A glutamine on a loop lies at the centre of this site on a Micromonospora krabiensis flavin reductase, with glutamates close by and a hydrophobic helical patch to one side. The binder is an antibody Fv. All structures and outcomes here are computed predictions, not measurements.

Target sequence, possibly a single domain: MVGPVPHTAQRPIWLCRECQEPWPCEPARLELQMQFRNGKASLAAYMAGYLTDAIGDMIKLLPDPNPAPDSQALFDRFIAWTNPSLHPDGGDR

Starting Fv: VH: EVQLQQSGPELEKPGASVKISCMASGYTSTFSFANWVKQSNGKSLEWIGNIFFILGEERYNQKFKDKATLTVDKSSSTAYMQLKSLTSEDSAVYYCARWIVSLFSPNSTEYWGQGTSVTVSS VL: DIVMTQSPATLSVTPGDRVSLSCRASQSIGKMVHWYQQKSHESPRLLIKYGSGPGIPSRFSGSGSGSDFTLSINSVEPEDVGVYYCQNTYSKPSTFGSGTKLEIK

Folding the sequences together gives this model.
């Protein structure tokens, strides 16, 4: 078996191409944190771009009536993890 | 409540084909996968593949790519798996597991069908 | 393919015991593991997502990261008899361990 494959988003569904979990999945988050290890603000901005794209894609995918987007859930999924809390639970694994 | 109903037991001869269905009732979403899993004689579970309802996009375990074909009917919320060229090694219980993905949350919900027994006579 | 190795194969316990079931992945998979319970003549039921946190019911819990994972039952009930499987969710094919059979003495 060759080394681990990239965990990248499949548009427009925004699931991981490799594991099929909601992107960014844990492996994708870890890889992104490594790539941006010296610039967490840059990572947050980078992910905000993806959040914008994801909202646009997901609105087009869903037929009416569509549940209103949960902005807190989307922030938690795309943004919140980019600047981990100092709290021990936030730093756990 | 979401419930998955699989088609009934199959008894087949070697070389035949069988098509198993898995229908969801209750609240359902096309933003979901139908996963198919084989369990032989109470042994470890083997992932066969899955299909994403909204896109109809399939993915297969390489071991099963020439054995199984996955399809969906979005209007009836039903997933199908066809097994071809049956041999006695295909005798097993086959499960569908429907993974419903929340579009706006990291949470997802997984439901399992009751299983479909396939017996291939020798 | 990622191999999931479970141990022990069978675990015989007395109600009230605290037990731990082991699952090891052949490579690091982070927290990308699920745990299932399968009772006799039933389909598998998801207990733990992403390797950690409380299960349902709460006497079940998962821990571990990387390649070593543990399912814990803090007080075994007679209804917990069955086979427990871990599943790799890091990559496809999504592989399962061979299971640990939990039985009551």
């Amino acid at each position: 078996m060759v080394g681990p494959v990239p965990h990248t988003a499949q548009r427009p569904i925004w699931l991981c191409r490799e594991c099929q979990e909601p992107w960014p999945c844990e492996p994708a988050r870890l890889e992104l944190q490594m790539q941006f290890r010296n610039g967490k603000a840059s990572l947050a901005a980078y992910m905000a771009g993806y959040l914008t794209d994801a909202i646009g894609d997901m609105i087009k995918l869903l037929p009416d009536p569509n549940p209103a987007p949960d902005s807190q859930a989307l922030f938690d999924r795309f943004i919140a993890w980019t600047n981990p809390s100092l709290h021990p639970d936030g730093g756990d694994r | 409540e979401v419930q998955l109903q699989q088609s009934g037991p199959e008894l087949e001869k070697p070389g035949a084909s069988v098509k198993i269905s898995c229908m969801a009732s209750g609240y359902t979403s096309t933003f979901s996968f139908a996963n198919w899993v084989k369990q032989s004689n109470g042994k470890s579970l083997e992932w066969i593949g899955n299909i994403f309802f909204i896109l109809g996009e399939e993915r297969y375990n390489q071991k099963f790519k020439d054995k199984a074909t996955l399809t969906v009917d979005k209007s009836s919320s039903t997933a199908y798996m066809q097994l071809k060229s049956l041999t006695s090694e295909d005798s097993a219980v086959y499960y569908c597991a429907r993974w419903i993905v929340s579009l706006f949350s990291p949470n997802s919900t997984e439901y399992w069908g009751q299983g479909t027994s396939v017996t291939v006579s020798s | 393919d990622i191999v999931m190795t479970q141990s022990p194969a069978t675990l015989s316990v007395t109600p009230g015991d605290r037990v731990s079931l082991s699952c090891r992945a052949s490579q690091s998979i982070g927290k990308m593991v699920h745990w299932y319970q399968q009772k006799s003549h039933e389909s598998p039921r998801l207990l733990i997502k992403y390797g950690s946190g409380p299960g349902i019911p709460s006497r079940f819990s998962g821990s571990g990261s990387g390649s070593d994972f543990t399912l814990s039952i803090n007080s075994v009930e007679p209804e917990d008899v069955g086979v427990y499987y871990c599943q790799n969710t890091y990559s496809k094919p999504s592989t399962f361990g061979s299971g640990t059979k939990l039985e009551i003495k």

Heavy and light chain residues carry H: and L:, numbered sequentially along each chain; target residues have no prefix. Initially the glutamine, Q20, hydrogen-bonds to H:N50 and packs against H:F33, H:W99 and L:K92. CDR-H1 and CDR-H2 cover I13 and L15, CDR-H3 reaches the patch around M58, and the light chain spans H7, E18, E21 and E26. Each mutant is compared with the parent, the best design so far.

L:K31->R is predicted to be neutral. The CDR-L1 lysine packs on E26 and makes a backbone hydrogen bond to it, whereas the arginine only grazes it. Those contacts seem to matter little, and the parent stays.

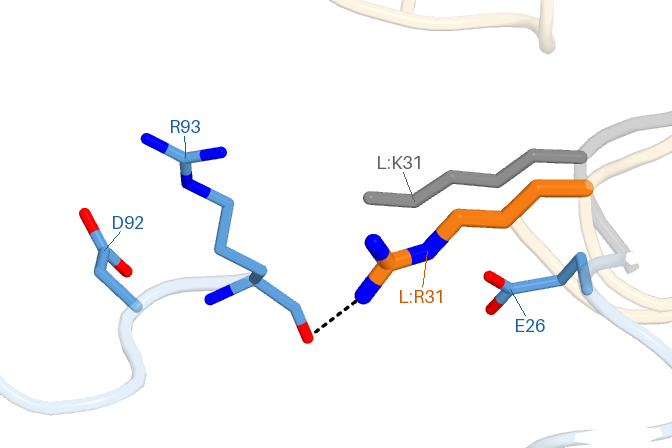
L:K31->R near E26, with the old side chain gray, the new one orange and target residues blue. Throughout, dashed lines are the polar contacts of just the one model drawn; the discussion ignores those that don't recur across predictions.

L:Y90->N is predicted to weaken binding severely. The CDR-L3 tyrosine packs on H7 and P27 and hydrogen-bonds to H7 through the backbone. With asparagine the complex cannot be placed reliably, suggesting that the broad ring is an anchor.

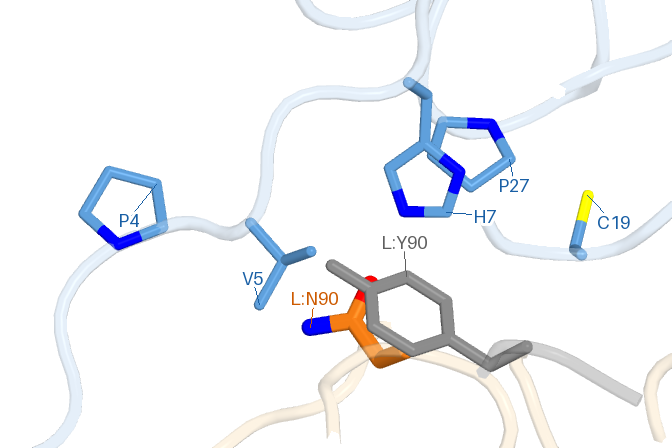
L:Y90->N with H7, C19 and P27.

L:G30->Y leaves predicted binding about the same. The CDR-L1 glycine hardly reaches E26; tyrosine packs on P27 and L30, while H:L103 loses L62. The ring fits without net benefit and is not kept.

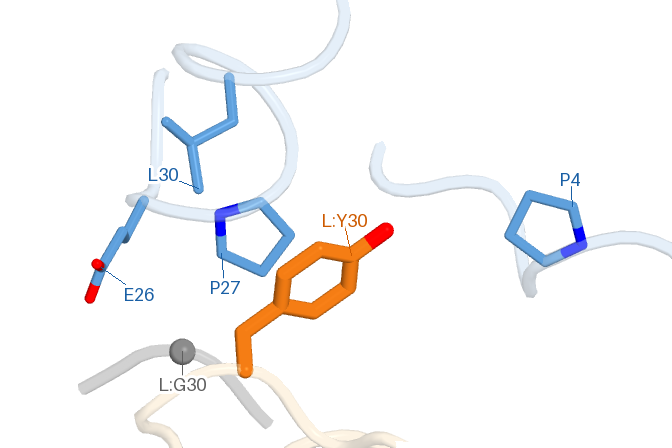
L:G30->Y with E26, P27 and L30.

H:F104->Y is also predicted to be neutral. In CDR-H3, phenylalanine lies against M58, L62, P69 and L74. Tyrosine keeps the last two, trades the others for P65, and adds a backbone hydrogen bond with L74, apparently an even exchange.

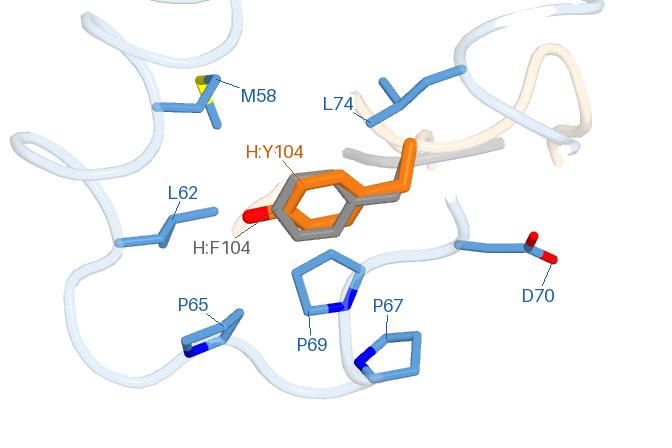
H:F104->Y among M58, L62, P65, P69 and L74.

H:F31->I + H:E57->M + H:F104->S is predicted to be deleterious. In CDR-H1, H:I31 leaves I13 for L61 and L62; in CDR-H2, methionine packs on Q10 where glutamate made a hydrogen bond. Serine touches P69 and D70 but gives up M58, L62 and L74. Lost hydrophobic cover is a plausible cause, though no single replacement can be blamed.

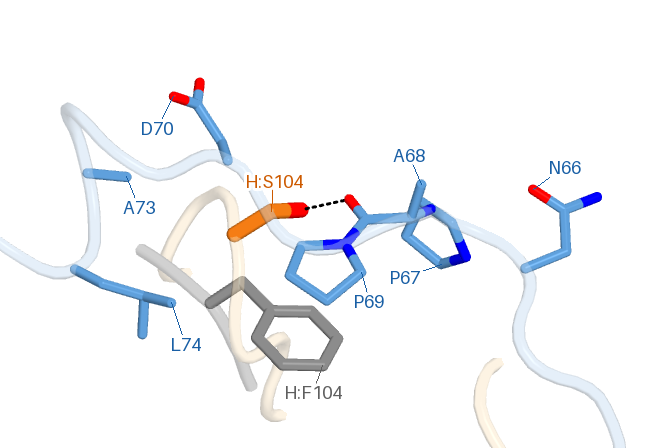
H:F104->S with P69, D70 and L74.

For H:L103->F + H:P106->I + L:G30->S, the prediction is essentially unchanged. In CDR-H3, H:F103 exchanges L62 for W14, A54 and M58, keeping its backbone hydrogen bond to R77, and H:I106 packs on R77. L:S30 hydrogen-bonds to E26. Gains and costs may cancel, and the starting design remains the parent.

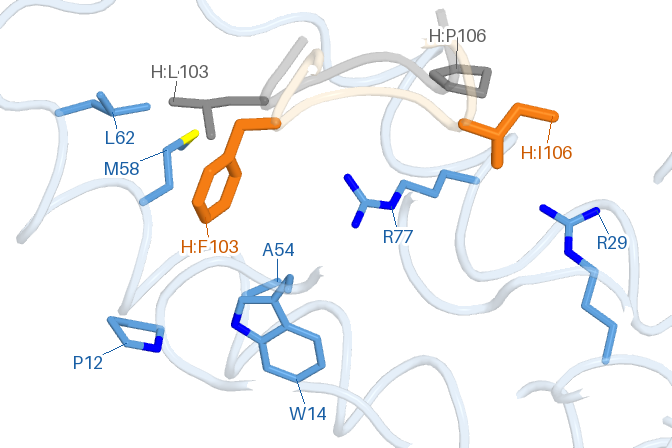
H:L103->F + H:P106->I with W14, A54, M58 and R77.

H:P106->T is predicted to strengthen binding. Proline only brushes P22 and A73, whereas threonine packs on R77, and L:Y90 gains contacts with G3 and V5. Isoleucine also reached R77 in a neutral combination, so that contact may not be the whole explanation; a small polar residue may suit the loop better. This becomes the parent.

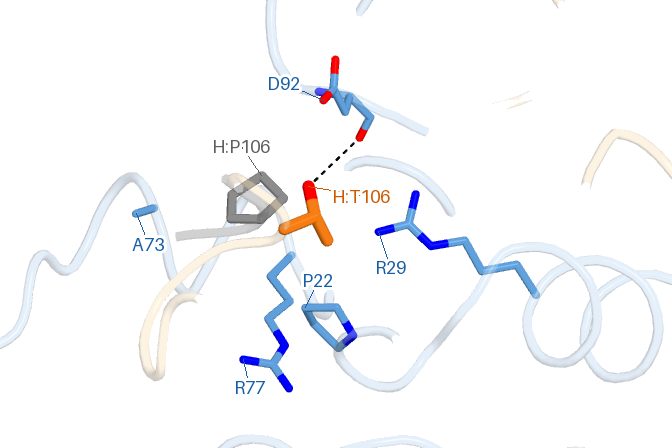
H:P106->T with P22, A73 and R77.

H:F52->W + H:T106->V + L:S91->V is predicted to bind much more weakly. In the parent these positions pack on I13 and L15, on R77, and on E18, respectively. The mutant has no dependable pose, so crowding by tryptophan or the loss of either hydroxyl remains conjecture.

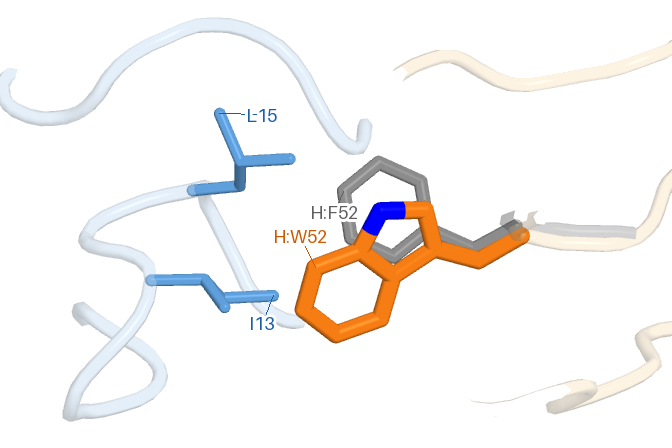
H:F52->W, laid onto the parent's pose, with I13 and L15.

L:S91->Y is predicted to be strongly deleterious. The CDR-L3 serine sits against E18, and with tyrosine no credible complex emerges. There is probably little room here, which would also fit the preceding valine mutant.

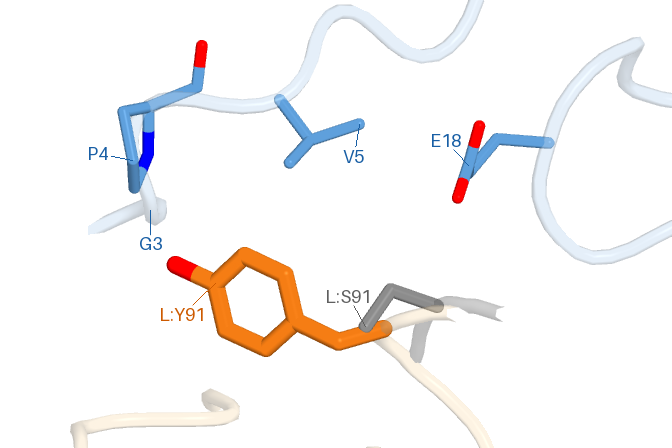
L:S91->Y, laid onto the parent's pose, with V5 and E18.

With H:F33->Y, predicted binding weakens. The CDR-H1 ring retains L15 and Q20 and adds Q10, but the pose shifts. Q20 hydrogen-bonds to H:N35 instead of H:N50, H:F52 loses L15, and H:L55 loses I13. Accommodating the hydroxyl seems to disturb the neighbouring packing.

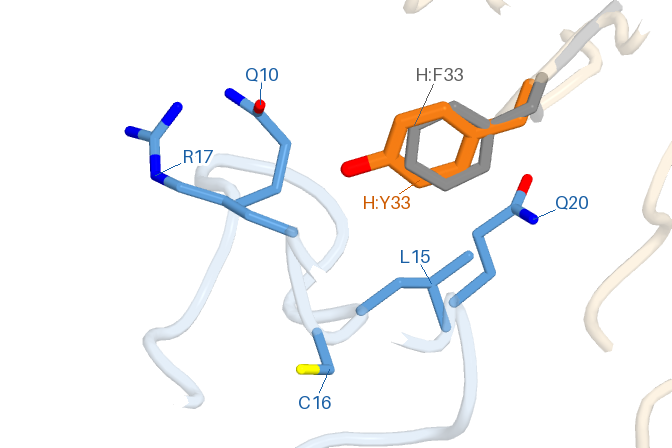
H:F33->Y with Q10, L15 and Q20, the parent laid onto the new pose.

H:N50->Q + H:T106->F + L:K92->L is predicted to weaken binding sharply. The longer CDR-H2 amide touches Q20 without hydrogen-bonding, and the CDR-L3 leucine loses lysine's backbone hydrogen bond to E18. H:F106 spreads over P22, R29 and R77. The added packing may not repay the lost polar contacts, but the effects cannot be separated.

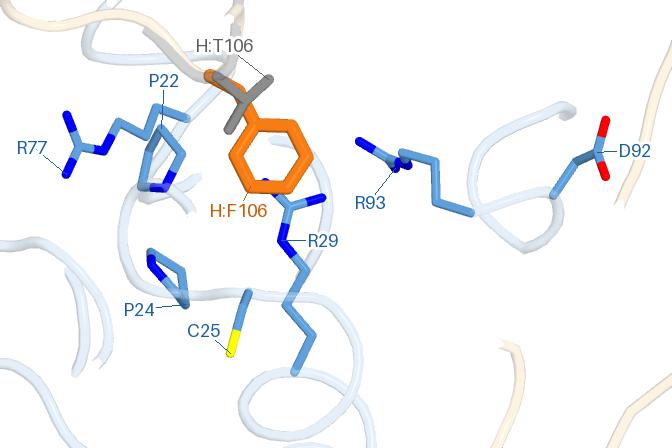
H:T106->F with P22, R29 and R77.

H:L103->M is predicted to bind more tightly. Leucine packs on L62; methionine reaches M58 and L61 and preserves the backbone hydrogen bond to R77. Its flexible, unbranched chain probably follows the helical surface better. L:Y90 loses G3, but this mutant takes over as parent.

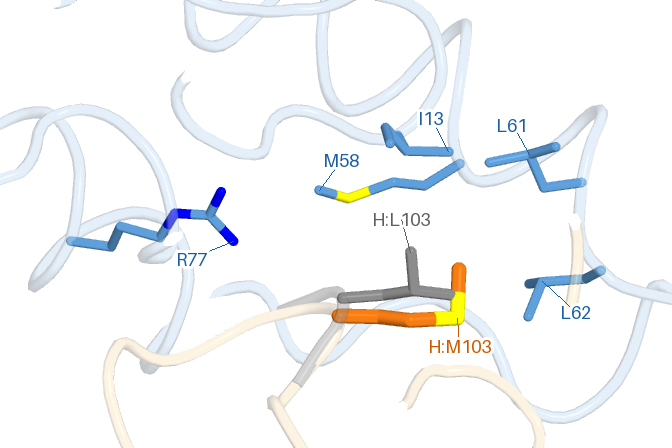
H:L103->M with M58, L61, L62 and R77.

H:W99->K + L:K31->R + L:T89->I is predicted to be beneficial. In CDR-H3, tryptophan's packing on Q20 and E21 gives way to a salt bridge with E21. L:R31 adds one with E26, while L:I89 in CDR-L3, like the threonine, scarcely meets the target. Since arginine alone was neutral earlier, the lysine is an attractive but untested explanation. All three replacements are carried forward.

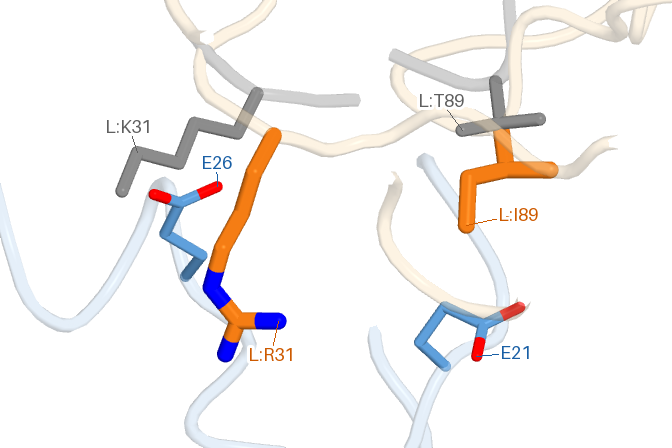
L:K31->R + L:T89->I with E21 and E26.

H:F31->D + L:R31->K + L:Y50->F brings a large drop in predicted binding. Aspartate all but loses I13, lysine falls away from E26, and phenylalanine in CDR-L2 packs on E21 without tyrosine's hydrogen bond. The pose shifts, costing CDR-H2 contacts with Q10, I13 and L15. Charge beside I13 and the missing hydroxyl are both suspects.

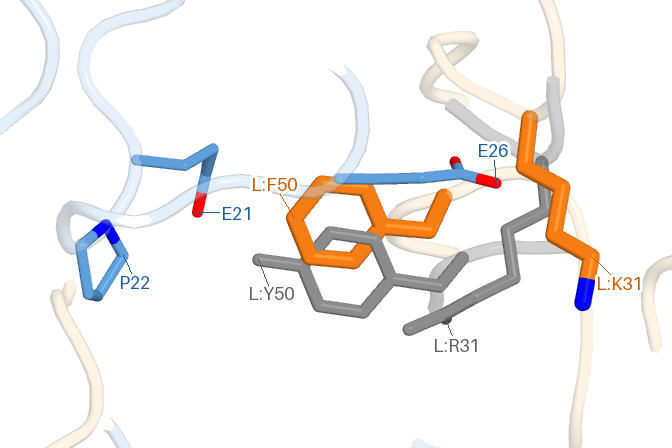
L:R31->K + L:Y50->F with E21, P22 and E26.

H:E57->Q is predicted to be neutral. Both side chains hydrogen-bond to Q10, so the charge appears unnecessary. The parent keeps its glutamate.

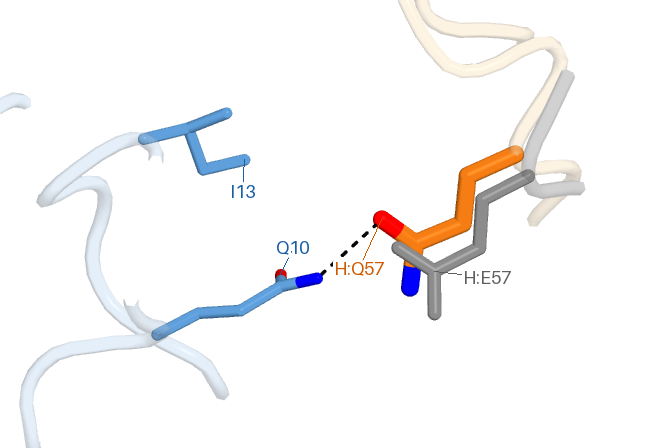
H:E57->Q with Q10 and I13.

L:R31->E makes no appreciable difference to predicted binding. The salt bridge to E26 gives way to like charges in proximity, yet the packing and backbone hydrogen bond survive. That salt bridge therefore seems to contribute little, and the parent is retained.

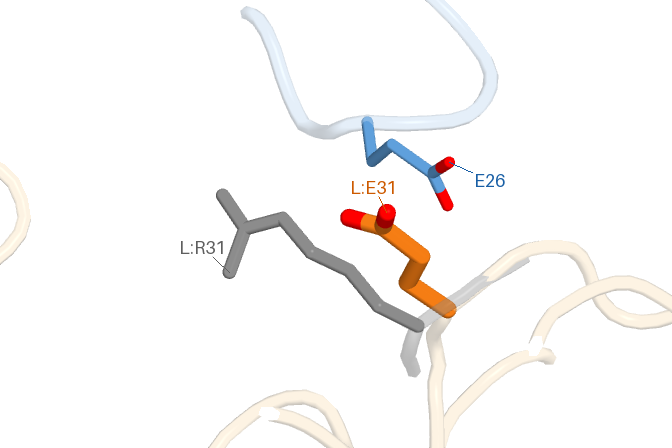
L:R31->E beside E26.

The best design carries H:W99->K + H:L103->M + H:P106->T + L:K31->R + L:T89->I. It has a confidently modelled interface and is predicted to bind far more tightly than the start.

Final Fv: VH: EVQLQQSGPELEKPGASVKISCMASGYTSTFSFANWVKQSNGKSLEWIGNIFFILGEERYNQKFKDKATLTVDKSSSTAYMQLKSLTSEDSAVYYCARKIVSMFSTNSTEYWGQGTSVTVSS VL: DIVMTQSPATLSVTPGDRVSLSCRASQSIGRMVHWYQQKSHESPRLLIKYGSGPGIPSRFSGSGSGSDFTLSINSVEPEDVGVYYCQNIYSKPSTFGSGTKLEIK

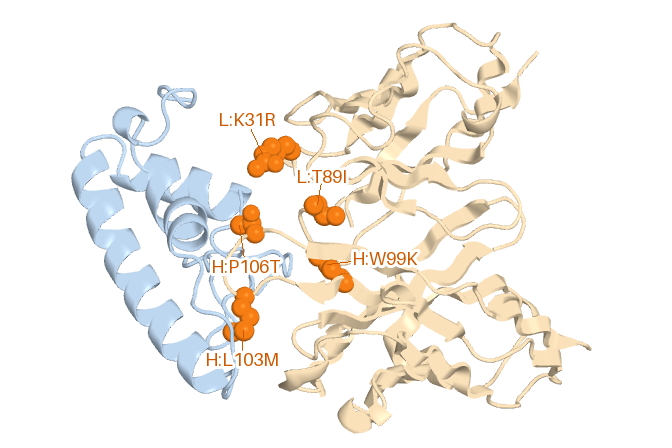
The final complex, target pale blue and binder pale orange, with changed side chains as orange spheres.

For this target, the predictions favor methionine at H:103 against M58, L61 and L62, an aromatic neighbour at H:104, and threonine at H:106 beside R77. They favor tyrosine at L:90 over H7 and P27, a small residue at L:91 against E18, and phenylalanine at H:33 against L15 and Q20.

Evidence from combined replacements is less certain, but supports phenylalanines at H:31 and H:52 over I13, H:N50 bonding to Q20, L:K92 by E18, and H:K99 and L:Y50 engaging E21. H:57 accepts an acid or an amide, while L:30 and L:31 are permissive. The changes to avoid are shrinking L:Y90, enlarging L:S91, adding a hydroxyl to H:F33 and, probably, giving up the hydrogen bonds to E18, Q20 and E21.